Single substitutions in a minibinder against an Azospirillum brasilense PAS domain-containing protein

The target is a PAS domain-containing protein from Azospirillum brasilense.

Target sequence: MQAALRDLLSGHIENHPTFLGVKAMVRATDQLSALYTPGLTVHALTRPLERMFVTHQLEVLGSSMLPKLSGRNGEMAEQYSLPMLEGKSDVLSFSYTDRGVADPSLIVRQQMTVIPLDGLRVLATVGLPLGMSTDSSMPEPDLRLTTADDVRS

Starting binder sequence: DERLREANRIALFLKFMISSRSTGSLSLDEKRDILDFILRVLKAFPEEFKDYLDEELLDFLKELAKNGDESSEELYDELLEAFRRIRRR

Modelled complex:
Amino acid sequence: MQAALRDLLSGHIENHPTFLGVKAMVRATDQLSALYTPGLTVHALTRPLERMFVTHQLEVLGSSMLPKLSGRNGEMAEQYSLPMLEGKSDVLSFSYTDRGVADPSLIVRQQMTVIPLDGLRVLATVGLPLGMSTDSSMPEPDLRLTTADDVRS
Amino acid sequence: DERLREANRIALFLKFMISSRSTGSLSLDEKRDILDFILRVLKAFPEEFKDYLDEELLDFLKELAKNGDESSEELYDELLEAFRRIRRR
Repeated sequence: MQAALRDLLSGHIENHPTFLGVKAMVRATDQLSALYTPGLTVHALTRPLERMFVTHQLEVLGSSMLPKLSGRNGEMAEQYSLPMLEGKSDVLSFSYTDRGVADPSLIVRQQMTVIPLDGLRVLATVGLPLGMSTDSSMPEPDLRLTTADDVRS
Repeated sequence: DERLREANRIALFLKFMISSRSTGSLSLDEKRDILDFILRVLKAFPEEFKDYLDEELLDFLKELAKNGDESSEELYDELLEAFRRIRRR
């Protein structure tokens, strides 16, 4: 039932002026960026992020990204992205090292922000590449969770 | 309190997006949609966004409106008026 409602809302929301603006902003970054609705349904995926996930937005637009994520990326989606879409938090900011398909490993600073839209939670993610790591002994950066109150410039 | 937190989330999102932008691949409709979105935000949170109105944001808006259609130019003019109104305080 919730999946069917989510599909209906997603189809309806594609014409919502605020959603269109947020989607266009995500596409304007040319960074590791995406836009999701509940269930991690993909509405935008930038080309840098397509390369990181080894996919193409035509394969995933309108569908959940979850089946395409494995290992650490899948765990991060379960631990952070899905709970954010479900209301557990509205902002997360952290750094991580991606050891996926990209080689050498990419160090990324990630910003994840929920934008509420007529009762629907929309998740915008932006990853800024900070550099590369070739040191295989280097630990992954610790995640530092930030609440909306902790996010100040 | 909840208003300020929401405004801060949107402001952080905008700051992140603007600092890393590439608008060359956007259609005219997409550029207009961004202008409309930012105008909606400024109308909803005028006092809360006072400290986030800077030249970087203004330059981004100018870039979006450049070579735009009449609708984009009208939105840009509305955005400039919103900026002036907020700054006047």

All structures and effects on binding reported here come from computational prediction, and none has been measured.

Trial 1. The substitution is R to V at position 40, in the binder's second helix, and the predicted change in binding is a large decrease. R40 packs against target P17, whereas V40 only grazes T18. Elsewhere, binder R9 loses its packing on target D90 and V91 and its salt bridge with D90, and meets L92 instead. Valine is probably too short to replace the long arginine side chain at P17, and the changes around R9 suggest a wider shift in the interface. The starting design remains the template, meaning the best design so far, on which each trial is built.

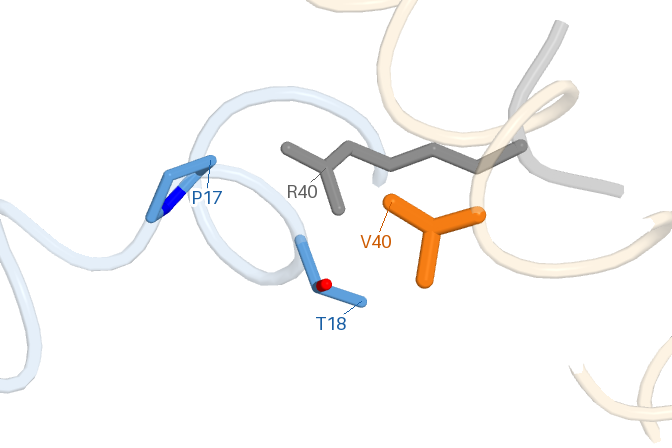
R to V at binder position 40 beside target P17 and T18, with the old side chain in gray, the new one in orange and target residues in blue. Dashes in these pictures mark polar contacts in a single prediction; the text counts only contacts that most of the models share.

Trial 2. For I to K at position 34, also in the second helix, the predicted binding outlook is strongly negative. In the template, I34 rests on A24 and M25, nonpolar residues of a target helix. The variant cannot be placed reliably on the target, so its contacts are unknown. A plausible cause is the cost of burying a charged amino group against a surface that offers it no partner. The template is unchanged.

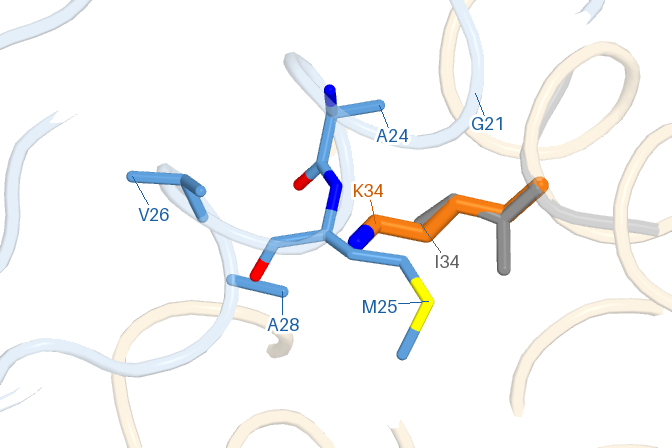
I to K at binder position 34, with the variant laid onto the earlier design's pose near target G21, A24 and M25.

Trial 3. With F to L at position 13, in the first helix, the design is predicted to be a poorer binder than the template. F13 spans two parts of the target, touching V22 and M25 on the helix and T113, I115 and A124 on the strands. L13 keeps the strand contacts but no longer reaches the helix. Binder L12 also loses target Q111, and binder F60 loses M25. Leucine preserves the hydrophobic character, but it appears too small to fill the space between helix and strands. F13 is retained.

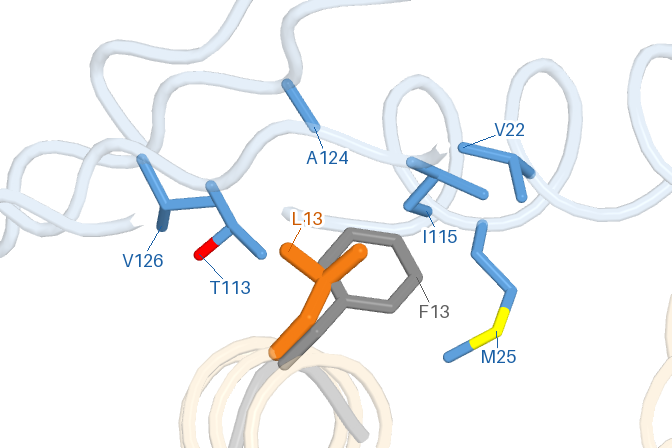
F to L at binder position 13, shown with target V22, M25, T113, I115 and A124.

Trial 4. Substituting E to R at position 6, in the first helix, gives a large decrease in predicted binding. E6 makes only marginal contact with target P116, and the variant yields no dependable bound arrangement. So light a contact does not explain the size of the effect. The charge reversal may be responsible, since it adds a positive residue near binder R5 and R9, in a region that faces target R121. The substitution is dropped.

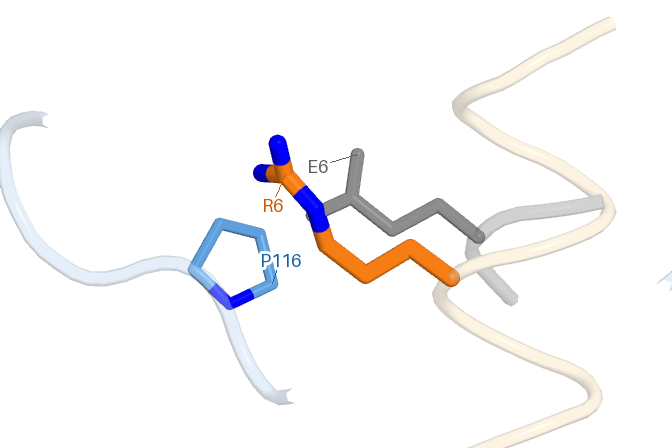
E to R at binder position 6, with the variant laid onto the earlier design's pose beside target P116.

Trial 5. The computed binding outlook for M to Y at position 17, in the first helix, is negative. M17 lies against target M25, V26, T29 and V126, and of these Y17 keeps only M25. Binder S20 also parts from target Q31, and binder L26 from R27. The flexible methionine can presumably follow this uneven, mostly nonpolar surface in a way that a rigid ring with a polar tip cannot. The template keeps M17.

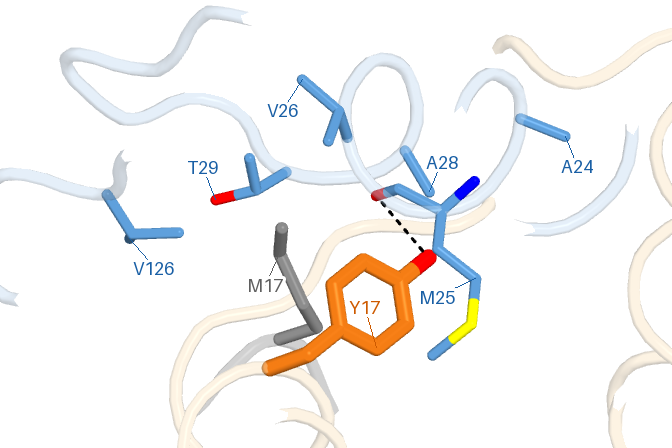
M to Y at binder position 17, shown with target M25, V26, T29 and V126.

Trial 6. Changing F to L at position 37, in the second helix, gives a design expected to bind less well than the template. Both side chains pack on target T18, G21 and V22. The only other difference is that binder L12 exchanges packing on target Q111 for a hydrogen bond involving the backbone. These contacts do not readily account for the loss. One possibility is that a flat ring covers the helix surface left open by G21, which has no side chain, more fully than leucine does. F37 stays.

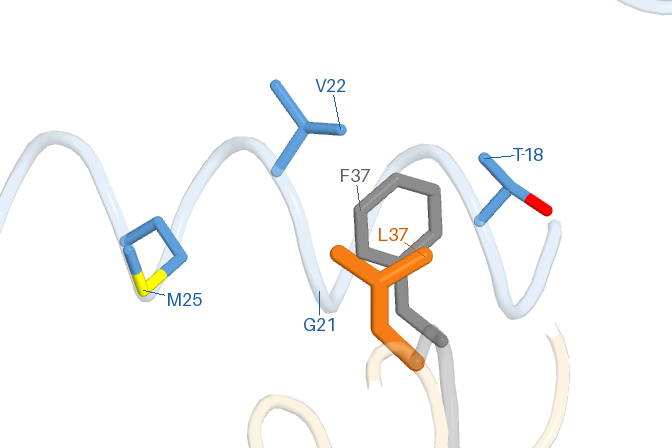
F to L at binder position 37, shown with target T18, G21, V22 and M25.

Trial 7. For R to W at position 9, in the first helix, the predicted change in binding is a large decrease. R9 packs on target D90, V91 and A148 and forms a salt bridge with D90. W9 gives these up and lies against L92, P116 and R121. Binder L12 moves from target Q111 to L92, while binder F16 loses L128 and binder S20 loses Q31. Because the losses extend along the first helix, the bulky indole may be displacing that helix from its original seat. The substitution is not kept.

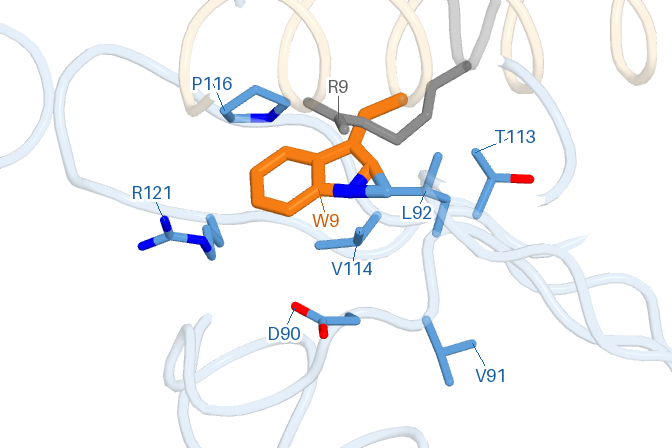
R to W at binder position 9, shown with target D90, V91, L92, P116 and R121.

Trial 8. For R to L at position 9, the predicted binding outlook is positive. L9 packs on target D90 and P116. It cannot form the salt bridge that R9 made, but binder R5, one helical turn away, now pairs with D90. The gain comes despite lost contacts between binder L12, M17 and S20 and target Q111, T29 and Q31, respectively. A compact hydrophobic side chain seems to suit the site beside P116, with R5 taking over the charge pairing. The loss of the R9 salt bridge is therefore unlikely to explain the tryptophan result by itself. The L9 variant becomes the template.

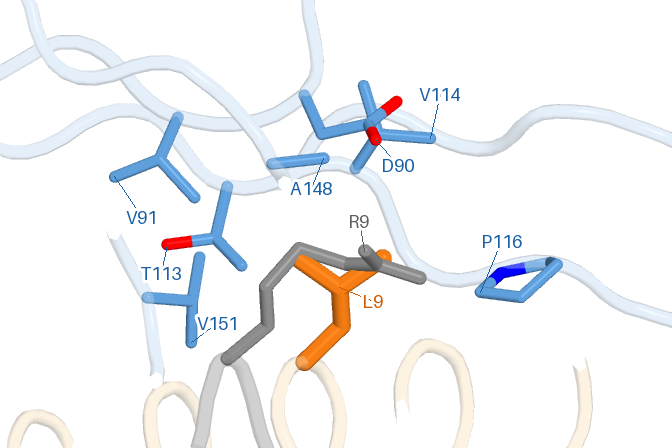
R to L at binder position 9, shown with target D90, V91, P116 and A148.

Trial 9. With S to Y at position 20, late in the first helix, the design is modelled as a poorer binder than the new template. S20 only brushes target T29, Q31, V126 and L128. Y20 packs on L128, binder M17 gains T29 and A124, and binder L9 gains L92. However, the salt bridge from binder R5 to target D90 disappears, as does the packing of L9 on D90 and of binder N8 on target R152. The ring may win local contact at the price of shifting the far end of the helix. S20 is retained.

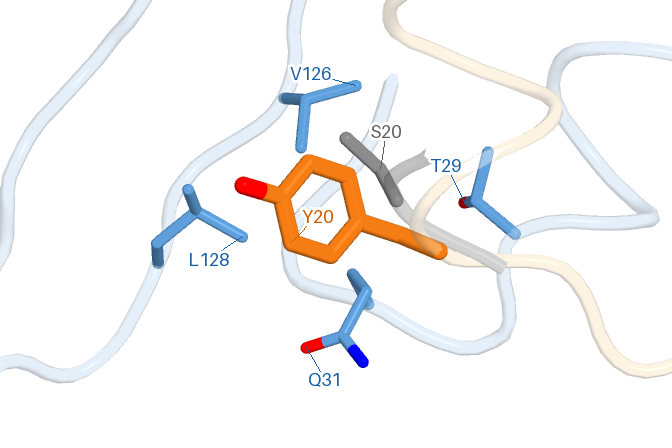
S to Y at binder position 20, shown with target T29, Q31, V126 and L128.

Trial 10. Substituting L to F at position 9 produces a large decrease in computed binding. F9 keeps target P116 but leaves D90 for L92 and V114. Binder L12 shifts from target V91 to L92, and binder N8 loses R152. The pattern resembles that of tryptophan in trial 7, as both aromatic residues leave D90 and bring L12 onto L92. This suggests that size and shape matter here as well as hydrophobicity. L9 remains in the template.

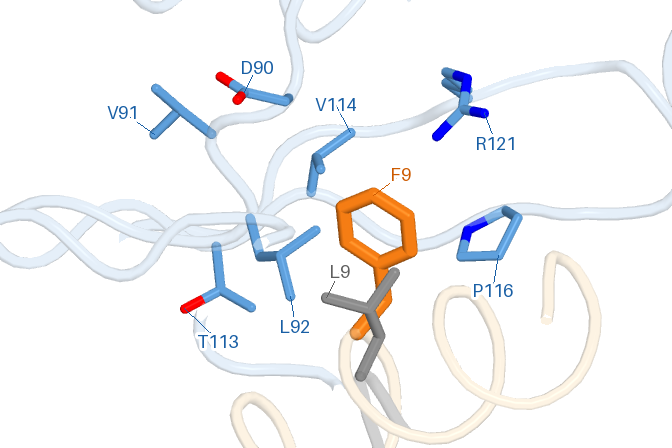
L to F at binder position 9, shown with target D90, L92, V114 and P116.

Trial 11. The predicted binding outlook for L to I at position 9 is roughly neutral. I9 still packs on target D90 and touches A148 in place of P116, with no changes elsewhere. Isoleucine matches leucine in volume, which supports the inference that this site favors a medium aliphatic side chain and tolerates different branching. With no clear gain, the template keeps leucine.

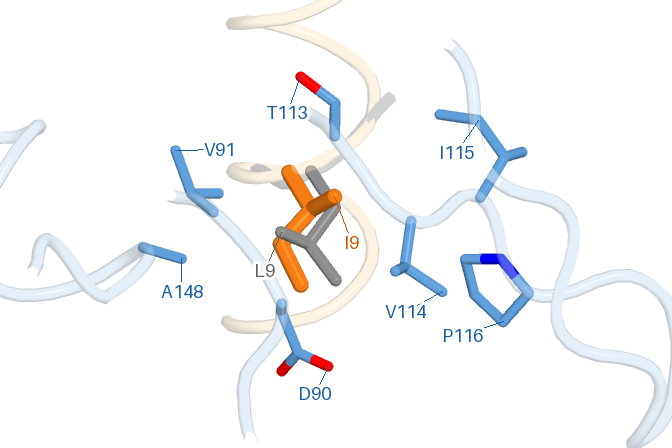
L to I at binder position 9, shown with target D90, P116 and A148.

Trial 12. With T to N at position 23, in the loop after the first helix, the design is expected to bind on par with the template. Neither residue makes a consistent contact with the target. Exchanging one small polar side chain for another probably matters little at a position that does not engage the target. T23 stays.

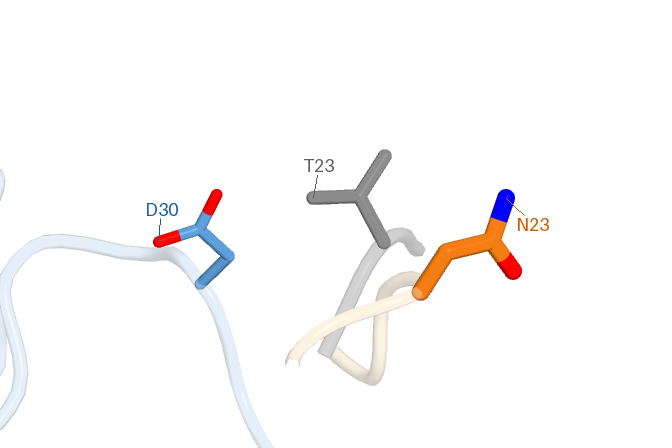
T to N at binder position 23, shown with target D30.

Trial 13. For I to P at position 34, the predicted change in binding is a large decrease. P34 still touches target A24 and M25, but the preceding turn of the binder's helix loosens, with E30 losing its packing on A24 and D33 losing L20. New contacts from binder F13 to target T113 and from binder M17 to T29 do not compensate. Proline lacks the amide hydrogen needed for helical hydrogen bonding, so it probably distorts the second helix where it meets the target. The substitution is discarded.

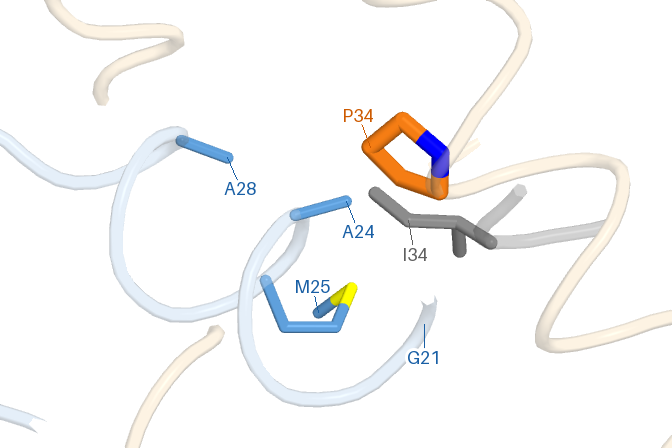
I to P at binder position 34, shown with target G21, A24, M25 and A28.

Trial 14. For I to V at position 34, the modelled binding outlook is negative. V34 packs on target A24 and M25 just as I34 does, and nothing changes elsewhere, so the contacts alone do not explain the result. Valine is one carbon smaller and may fill the site less snugly. Together with the larger losses for lysine and proline, this suggests a need for a nonpolar residue of sufficient size that is compatible with a helix. I34 is retained.

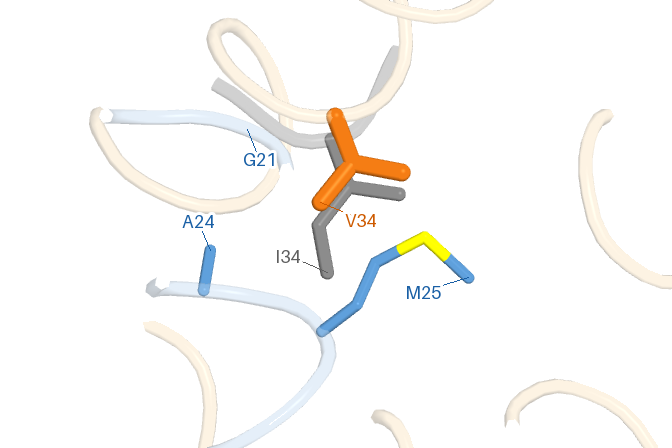
I to V at binder position 34, shown with target G21, A24 and M25.

Trial 15. Changing F to E at position 13 gives a design predicted to be a much poorer binder than the template. In the current template, F13 sits among target V22, M25, V26, I115 and A124. No trustworthy complex emerges for the variant. Glutamate would remove the ring and put a negative charge among hydrophobic side chains, which may be why it fares worse than leucine did in trial 3. The template keeps F13.

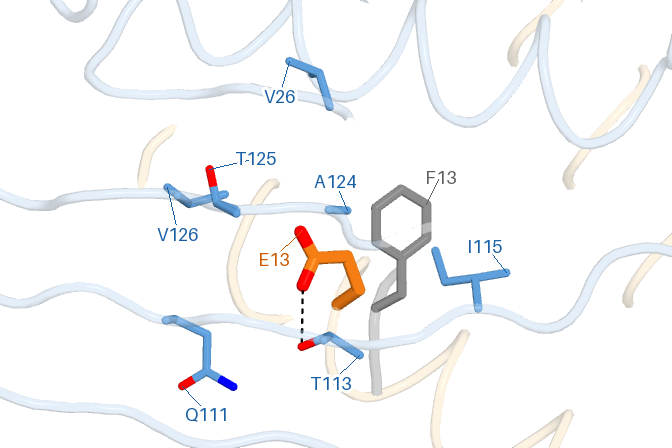
F to E at binder position 13, shown with target V26, T113, I115, A124 and V126.

Trial 16. Substituting F to Y at position 60, in the fourth helix, gives an increase in predicted binding. Both rings pack on target M25, and no contact specific to the added hydroxyl is evident. Elsewhere, binder S22 gains a hydrogen bond to the backbone of target A28, while binder N8 loses R152. The benefit may be indirect, through a small adjustment of the loop carrying S22, but the contacts do not establish this. Y60 is carried forward.

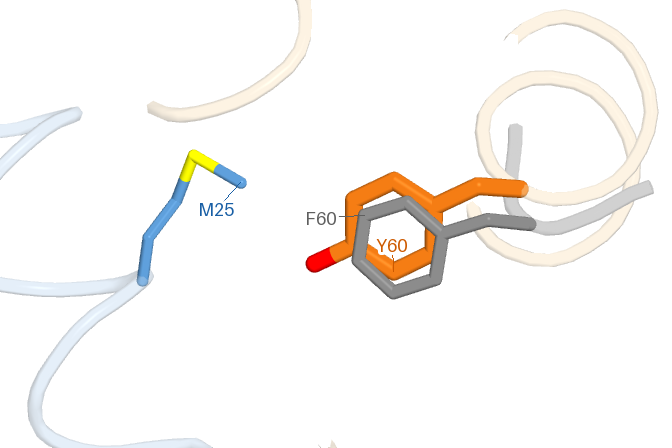
F to Y at binder position 60, shown with target M25.

The best design overall combines R to L at position 9 with F to Y at position 60. Its interface is modelled with confidence, and its predicted binding is far better than that of the starting design.

Final binder sequence: DERLREANLIALFLKFMISSRSTGSLSLDEKRDILDFILRVLKAFPEEFKDYLDEELLDYLKELAKNGDESSEELYDELLEAFRRIRRR

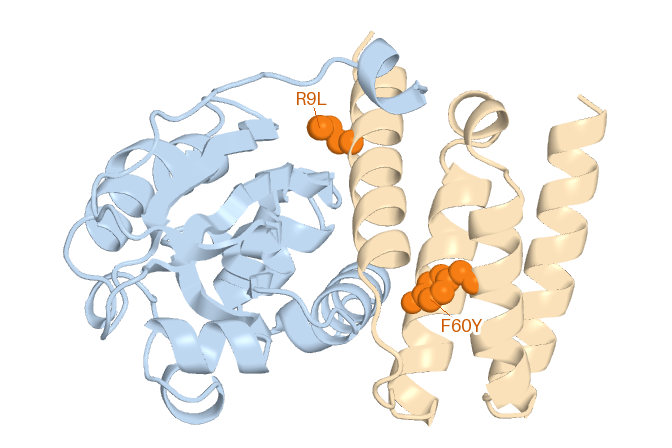
The whole final complex, with the target in pale blue, the binder in pale orange and the side chains that differ from the start as orange spheres.

The predictions favor a binder that covers the target helix from P17 to A28 and the neighboring strands with closely fitted hydrophobic side chains. Target M25 is central, contacted by binder F13, L14, M17, I34, F37 and Y60. The preferred residues are phenylalanine at position 13 between helix and strands, flexible methionine at 17, isoleucine at 34 against A24 and M25, phenylalanine at 37 over G21, and tyrosine at 60. Position 9 favors leucine or isoleucine beside target D90.

Around this core, the models favor keeping the long R40 against target P17, a small residue at binder position 20, and E6 near target P116. The final design also has salt bridges from binder R5 to target D90 and from binder E30 to target R27, and hydrogen bonds from binder S22 to target A28, although these binder positions are not varied here. The predictions disfavor charged residues at 13 and 34, arginine at 6, proline at 34, aromatic rings at 9, 17 and 20, and smaller side chains at 13, 34, 37 and 40.